# Mutations in a minibinder against a Pedobacter uracil-DNA glycosylase-like domain-containing protein

Target sequence: MYSVTEISRQYQPAKVLLLFVSEAPGGGDKHFYLGNTNLFRTIYLAFSEVFGDFKSVEDFLQFFKGTGCFLEHLTCTPIDKSSVKIRKNQRQGGIEQLAHKIRTYQPRLIMILMKSIEQEVKESIDLSGLSFIEEIAVTCYPAGTESNRLACIRDTRVIISKLASILT

Starting binder sequence: MSRFERRIERYLDEIARRLGPRRRRKARRAIQIFVINMGIDDNSDEAIRALRRVVRFIYLGFELEDRR

The predicted pose of the binder on its target:
Amino acid sequence: MYSVTEISRQYQPAKVLLLFVSEAPGGGDKHFYLGNTNLFRTIYLAFSEVFGDFKSVEDFLQFFKGTGCFLEHLTCTPIDKSSVKIRKNQRQGGIEQLAHKIRTYQPRLIMILMKSIEQEVKESIDLSGLSFIEEIAVTCYPAGTESNRLACIRDTRVIISKLASILT
Amino acid sequence: MSRFERRIERYLDEIARRLGPRRRRKARRAIQIFVINMGIDDNSDEAIRALRRVVRFIYLGFELEDRR
């Protein structure tokens, strides 16, 4: 029933400053902008540590939008995890669409939310033609181990500080 | 002037008093970006709460600038 574009549309800020990039939209009824993914919970926690608790998923998402944060995906469709080769092909197939989105949003900061997509996302950034992205950061996807989750939280808090510096 | 707008001016007056007119101008621009991006009822309790958080964020930015 939902499309990924429809779910995220209401949360797209007019001025995107910090663009988070993850590998793929969730399958089924899981989406970052529905507040029901591991990634959402991790980013929510990082923001909460800086700004204090939010009253609800909606309260957080409106604040996230307000500060110029947005989240996009490298691929247009959920990832096929059954084959390393198919997954790699899906990632490479997303490079041009992501480049177009980055050119459109003109973010000043990008956070890559998985080390294994860093190469493809950086290729998208290069193809976008933007010359004024101030920082490209990379962190672990927050799954598998507590160490990955903690690294993602730490790195997200660091990029939040850079966003504060950009705003002022 | 709305409740939200009055609250913004109150924060900006405080920033001007504590940190000077240059930082008042910077804070106003940051808040304007927030207002543009929110696209919601300015008078809601959610908007007021979020504004408080944004002002805290602005002070963090000034603090980081001072450390350089």

The site on the target comprised helical surfaces around Phe51, Asp59–Thr67 and Ile160–Leu167, with loop residues at Pro13–Lys15, Gly52–Lys55 and the terminal Thr168. The 68-residue binder met it mainly through its second and third helices. All structures and binding outcomes were computed, not measured. Each design was built from, and compared with, the current lead, initially the starting binder.

## Helices 2 and 3 across the site

The first design combined p.Met38Gln and p.Ile58Met. Met38 in helix 2 had packed against target Gln62 and Gly66, and Ile58 in helix 3 against target Thr168. The predicted outcome was a loss of binding. Both replacements kept the same partners, so the contacts did not explain the decline.

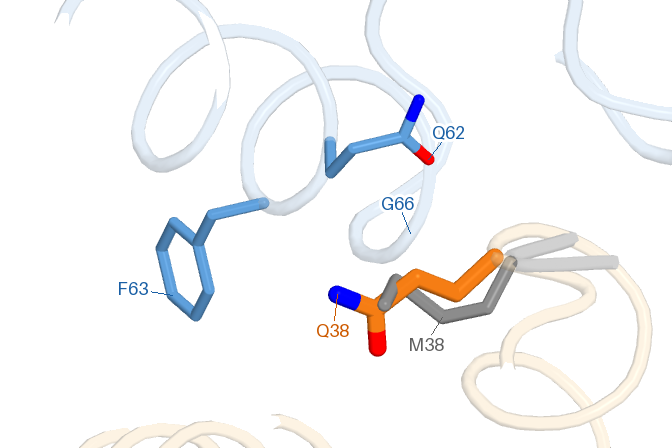
Mutation p.Met38Gln beside target Gln62, Phe63 and Gly66, with the old side chain gray, the new one orange and target residues blue. In every panel, a dashed line is a polar contact in that particular model; a bond that most other predictions lack is treated as absent in the text.

Next came p.Glu14Ala and p.Arg53Tyr. Glu14 in helix 1 had no steady target contact, whereas Arg53 in helix 3 touched target Phe51, Phe54 and Phe63, hydrogen-bonded to the Asp53 backbone and formed a salt bridge with Asp59. The design was predicted to bind on par with the current lead, which was retained. Tyr53 kept the hydrogen bond and the packing on target Phe54 and Phe63, suggesting that the lost salt bridge was dispensable.

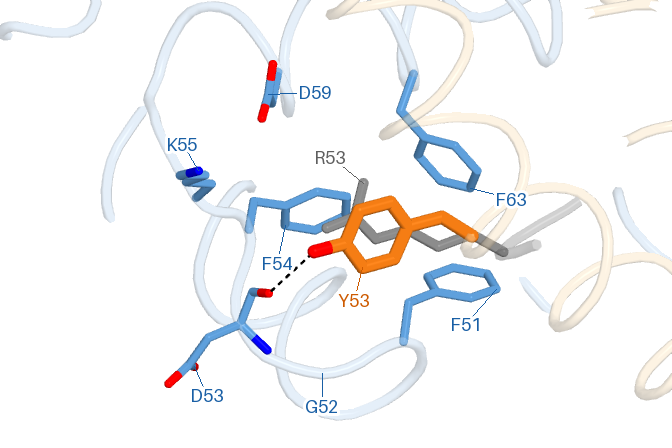
Mutation p.Arg53Tyr with target Phe51, Asp53, Phe54, Asp59 and Phe63.

Mutations p.Phe57Tyr and p.Gly61Thr both lay in helix 3. Phe57 had occupied a largely hydrophobic patch formed by target Phe51, Thr67, Ile160, Leu163, Ala164 and Leu167, while Gly61 only grazed Ala164, Ser165 and Thr168. Predicted affinity was far lower. The binder shifted, with Tyr57 hydrogen-bonding to target Asp59 and touching Phe63, and Thr61 resting on target Ala164. A hydroxyl in the nonpolar patch, added bulk at position 61, or both may have displaced it.

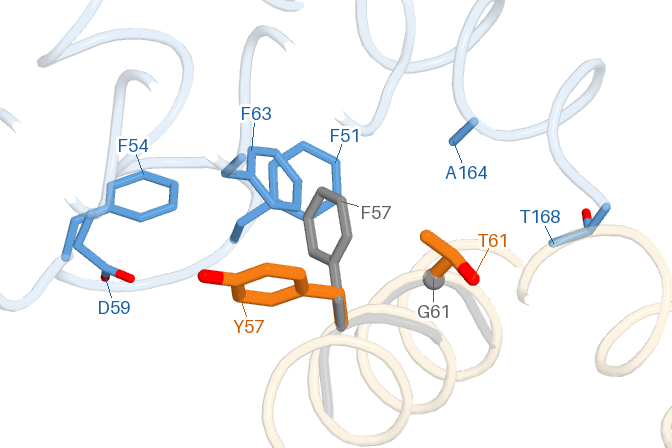
Mutations p.Phe57Tyr and p.Gly61Thr with target Phe51, Asp59, Phe63 and Ala164, the old binder laid onto the new pose.

## Helix 2 and the target's Lys15 loop

Another design carried p.Asn37Arg and p.Arg68Ser. Asn37 had packed against target Pro13, Lys15 and Gly66 and hydrogen-bonded to the backbone of Ala14, Lys15 and Gly66; the binder's terminal Arg68 hardly reached target Ser165. The computed outcome was a large loss of binding, and the binder could not be placed reliably. Arginine was probably too long to reproduce the close backbone bonding of asparagine, although its effect was not isolated.

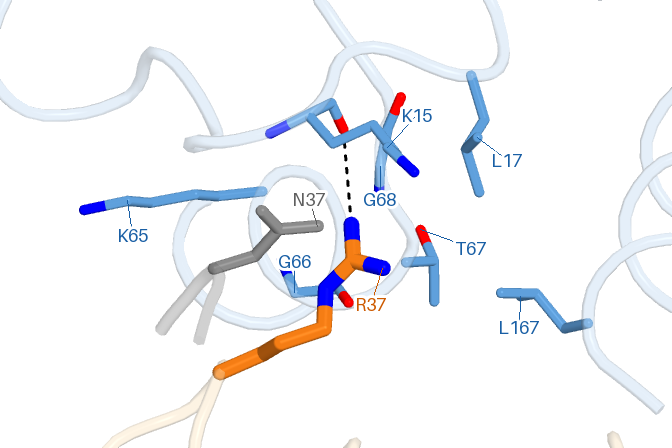
Mutation p.Asn37Arg near target Lys15, Lys65, Gly66 and Thr67.

Mutations p.Ile33Val and p.Met38Pro altered helix 2, where Ile33 had touched target Lys15 and Met38 had touched Gln62 and Gly66. In predicted binding, this design was far inferior to the current lead. No dependable binding arrangement emerged. Proline cannot donate a backbone hydrogen bond and may have distorted the helix next to binder Asn37.

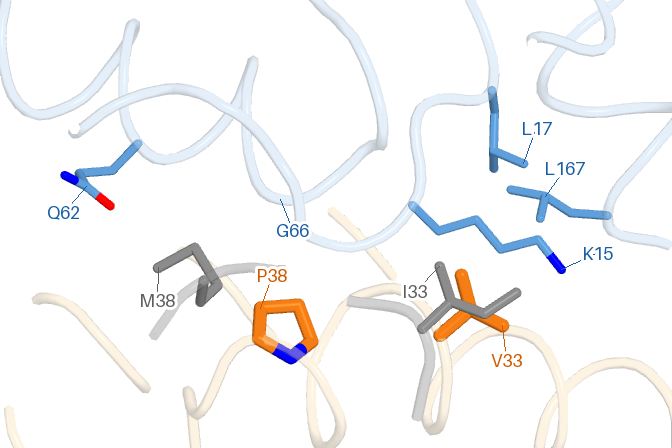
Mutations p.Ile33Val and p.Met38Pro near target Lys15, Gln62 and Gly66.

## Helix 3 and the target's Phe51–Asp59 segment

The next pair was p.Glu46Gln and p.Arg53Lys. Glu46 in helix 3 had made no lasting contact, while Arg53 linked target Asp53 and Asp59 and lay against the neighboring phenylalanines. Predicted affinity was higher, and this design became the current lead. Gln46 hydrogen-bonded to target Asp59, and Lys53 gave up the salt bridge but bonded to the backbone of target Phe51, Gly52 and Asp53. The lysine's amino group plausibly suited these clustered carbonyls, and removing a negative charge near Asp59 may also have helped.

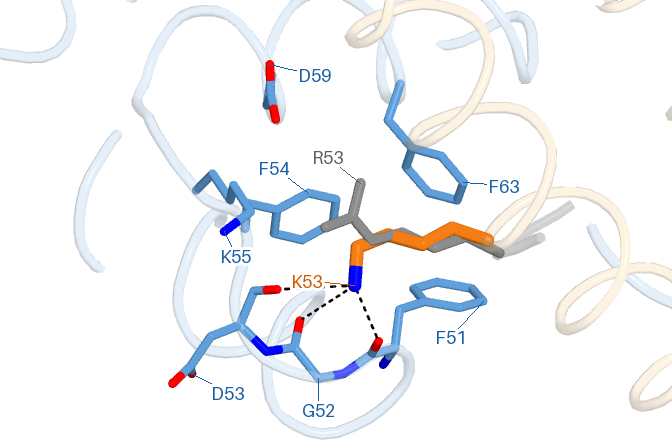
Mutation p.Arg53Lys with target Phe51, Gly52, Asp53 and Asp59.

On this background, p.Lys53Tyr was combined with p.Phe62Tyr. Lys53 had bonded to the target's Phe51–Asp53 backbone, and Phe62 in helix 3 had touched target Thr168. The modelled result was a loss of binding. Tyr62 kept its contact, but Tyr53 bonded only to target Asp53, and the bond from Gln46 to target Asp59 disappeared. Tyrosine had seemed an adequate substitute for arginine, but apparently could not match lysine's backbone bonding.

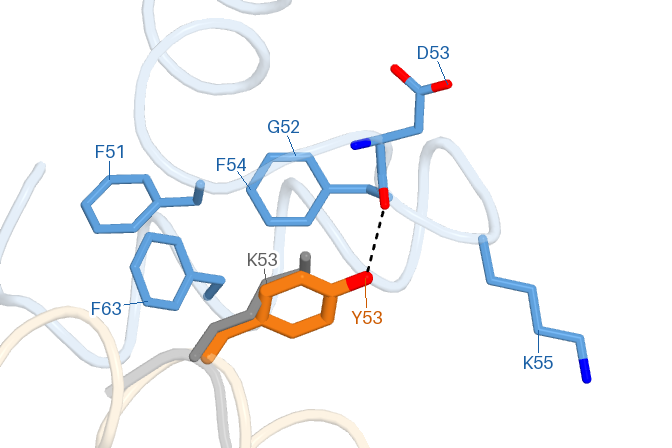
Mutation p.Lys53Tyr with target Phe51, Gly52, Asp53, Phe54 and Phe63.

## Helix 3 along the target's Phe51 and final helix

Mutations p.Arg56Lys and p.Leu64Ile replaced residues that had packed against target Phe51 and Ser161, respectively. Predicted binding was on par with the current lead, which stayed in place. Both contacts persisted, as might be expected from such similar side chains.

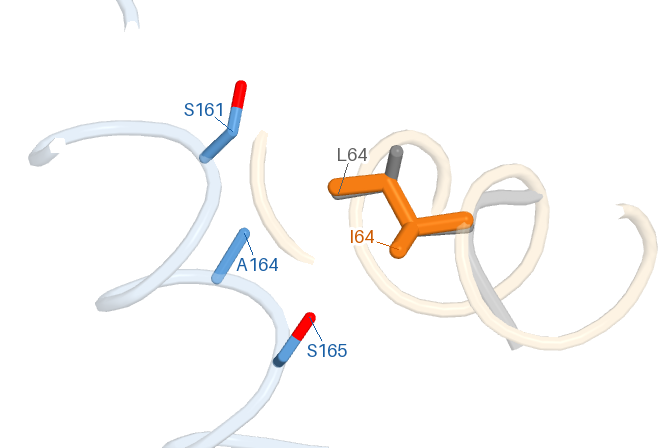
Mutation p.Leu64Ile beside target Ser161, Ala164 and Ser165.

Mutations p.Phe57Ala and p.Ile58Thr followed. Phe57 had filled the patch between target Phe51 and Leu167, and Ile58 had touched target Thr168. Computed affinity was similar, and neither mutation was carried forward. Ala57 reached only target Phe51, while Thr58 still touched Thr168. New contacts from binder Lys26 and Arg29 to target Thr168 may have compensated, but the aromatic ring appeared less essential than its packing had implied.

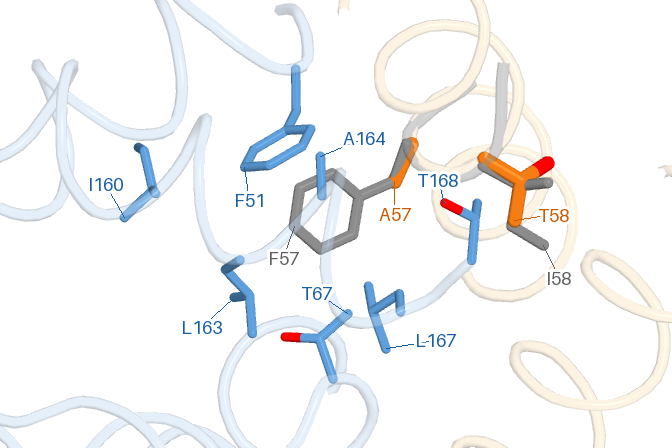
Mutations p.Phe57Ala and p.Ile58Thr with target Phe51, Leu163, Leu167 and Thr168.

The following design paired p.Met38Leu with p.Phe57Leu. In the current lead, the Met38 backbone hydrogen-bonded to target Lys65, and Phe57 sat in the hydrophobic patch. The predicted outcome was a gain in binding, and both mutations were kept. Leu38 only brushed target Gln62 and Lys65, while Leu57 retained the patch contacts except Ile160. Leucine may have fitted the patch more comfortably, but the contacts alone did not explain the gain.

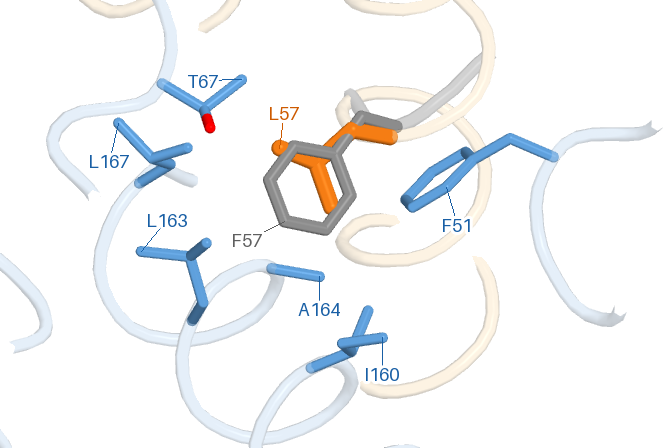
Mutation p.Phe57Leu with target Phe51, Thr67, Ile160, Leu163, Ala164 and Leu167.

Mutations p.Lys53Glu and p.Val54Ile were then introduced. Lys53 had bonded to the backbone of target Phe51 and Asp53, and Val54 had packed against target Phe63. The design was predicted to be inferior to the current lead. Both new residues touched only target Phe63. Glutamate cannot donate hydrogen bonds to carbonyls and was probably also disfavored by target Asp53 and Asp59.

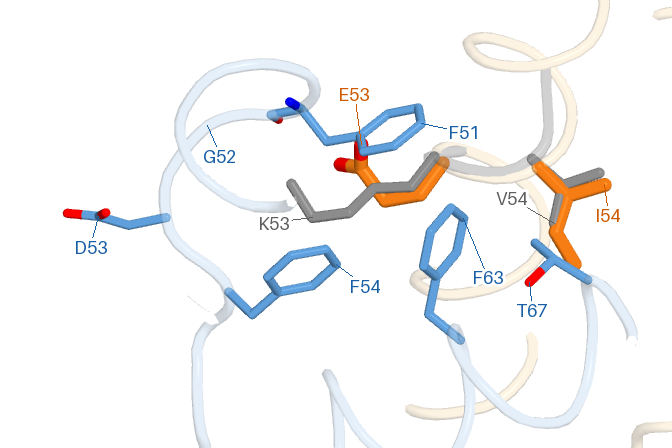
Mutations p.Lys53Glu and p.Val54Ile with target Phe51, Asp53, Phe54 and Phe63.

## The target's C-terminus and the center of the site

In helix 2, p.Lys26Tyr was paired with p.Ala30Leu. Lys26 had hydrogen-bonded to the backbone of target Thr168, and Ala30 had packed against target Leu167. Predicted affinity was lower. Tyr26 touched both target residues but made no hydrogen bond, and Leu30 touched target Leu167 while binder Leu57 lost hold of it. The missing bond, crowding around Leu167, or both may have been responsible.

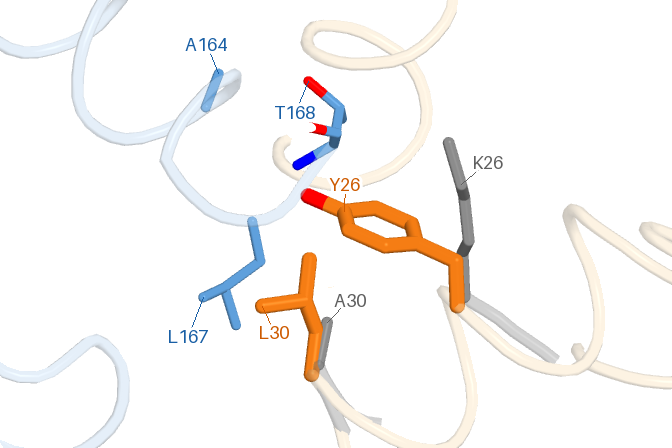
Mutations p.Lys26Tyr and p.Ala30Leu with target Ala164, Leu167 and Thr168.

Mutations p.Lys26Arg and p.Arg56Lys exchanged basic residues that had bonded to the backbone of target Thr168 and Phe51, respectively. The computed outcome was no real change in binding, so the current lead stood. Both bonds survived, suggesting that either basic side chain could serve.

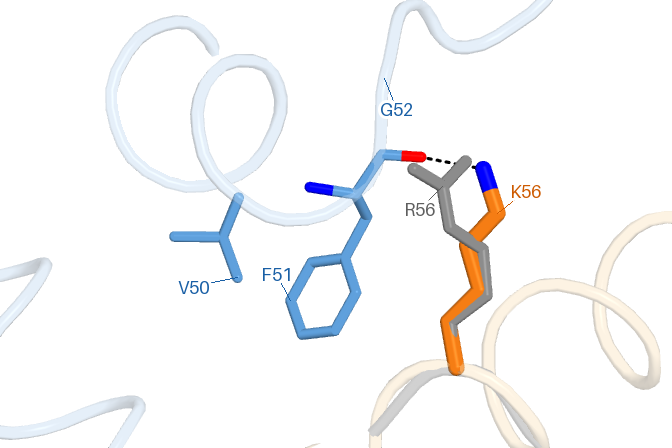
Mutation p.Arg56Lys beside target Val50, Phe51 and Gly52.

Mutations p.Ala50Leu and p.Val54Phe enlarged side chains a turn apart in helix 3. Ala50 had scarcely reached target Phe63, against which Val54 packed. In predicted binding, the design was superior to the current lead and replaced it. Leu50 packed against target Asp59, Gln62 and Phe63, while the new Phe54 reached target Thr67 and Leu167. Together they probably filled unused space at the center of the interface.

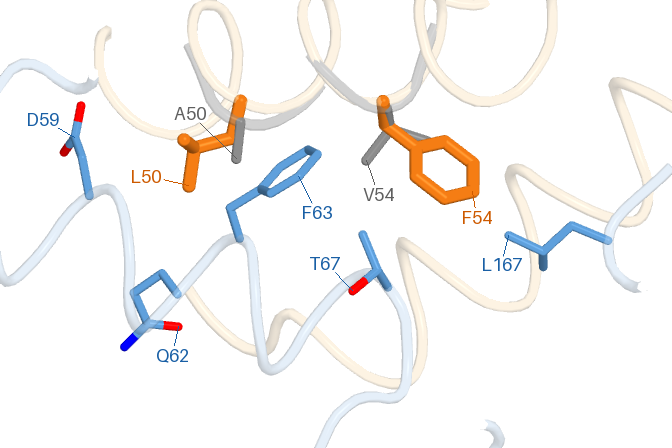
Mutations p.Ala50Leu and p.Val54Phe with target Asp59, Gln62, Phe63, Thr67 and Leu167.

## The two ends of the site

One design combined p.Lys26Tyr and p.Asn37Tyr. Lys26 had bonded to target Thr168, and Asn37 to the target backbone at Ala14, Lys15, Lys65 and Gly66. Modelled affinity was lower. Tyr26 made only glancing contact, and Tyr37 packed against target Pro13–Lys15, Gly66 and Gly68 without hydrogen bonds. Binder Ala30 and Phe54 also lost contact with target Leu167. Aromatic packing apparently did not make up for the lost polar bonds.

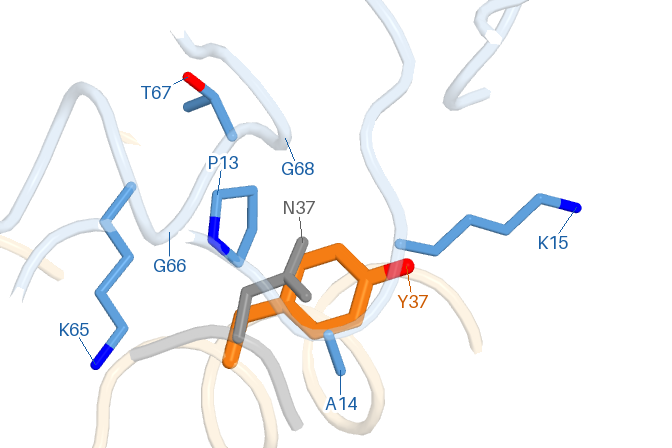
Mutation p.Asn37Tyr with target Pro13, Ala14, Lys15, Gly66 and Gly68.

Mutations p.Leu38Thr and p.Gly61Thr were also combined. Leu38 had packed against target Gln62, and Gly61 lay close to target Ala164, Ser165 and Thr168. The predicted outcome was a loss of binding. Thr38 made only slight contact. Thr61 bonded to the backbone of target Ala164 and touched Thr168, but the Lys26 bond to target Thr168 and the Ala30 contact with target Leu167 vanished. Both had also vanished in the earlier Thr61 design, suggesting that threonine crowded this end of the site.

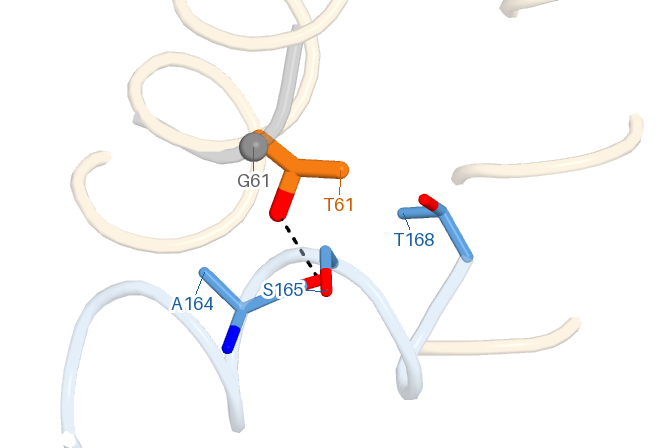
Mutation p.Gly61Thr with target Ala164, Ser165 and Thr168.

## The resulting binder

The best design carried p.Met38Leu, p.Glu46Gln, p.Ala50Leu, p.Arg53Lys, p.Val54Phe and p.Phe57Leu. It was predicted to bind far better than the starting binder, with a confidently modelled interface.

Final binder sequence: MSRFERRIERYLDEIARRLGPRRRRKARRAIQIFVINLGIDDNSDQAIRLLRKFVRLIYLGFELEDRR

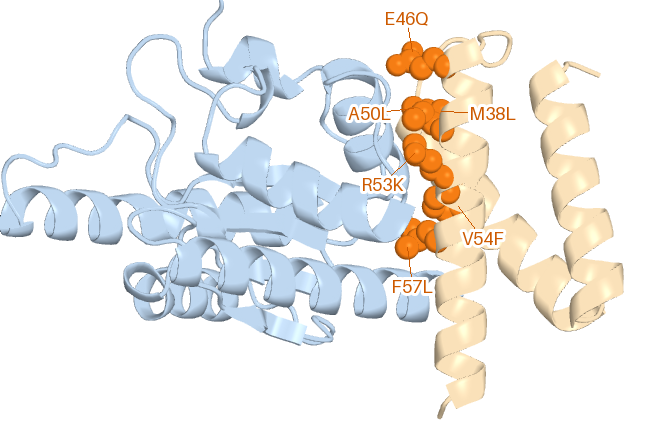
The final complex, with the target pale blue, the binder pale orange and side chains that differ from the start as orange spheres.

## What the target favored

The predictions favored a hydrophobic center, with binder Leu50, Phe54 and Leu57 covering target Phe63, Thr67, Phe51 and Leu167, and leucine at binder position 38 beside target Gln62. Around it they favored hydrogen-bond donors facing the target backbone: Asn37 at target Ala14, Lys15 and Gly66, Lys53 at target Phe51–Asp53, and lysine or arginine at positions 26 and 56, facing target Thr168 and Phe51. Neutral Gln46 suited target Asp59.

Because mutations came in pairs, individual contributions remained inferences. With that limit, the predictions argued against tyrosine at binder positions 26 and 57, bulky replacements for Asn37, glutamate or tyrosine in place of Lys53, proline or polar residues at 38, and enlarging Ala30 or Gly61 beside the target's C-terminus.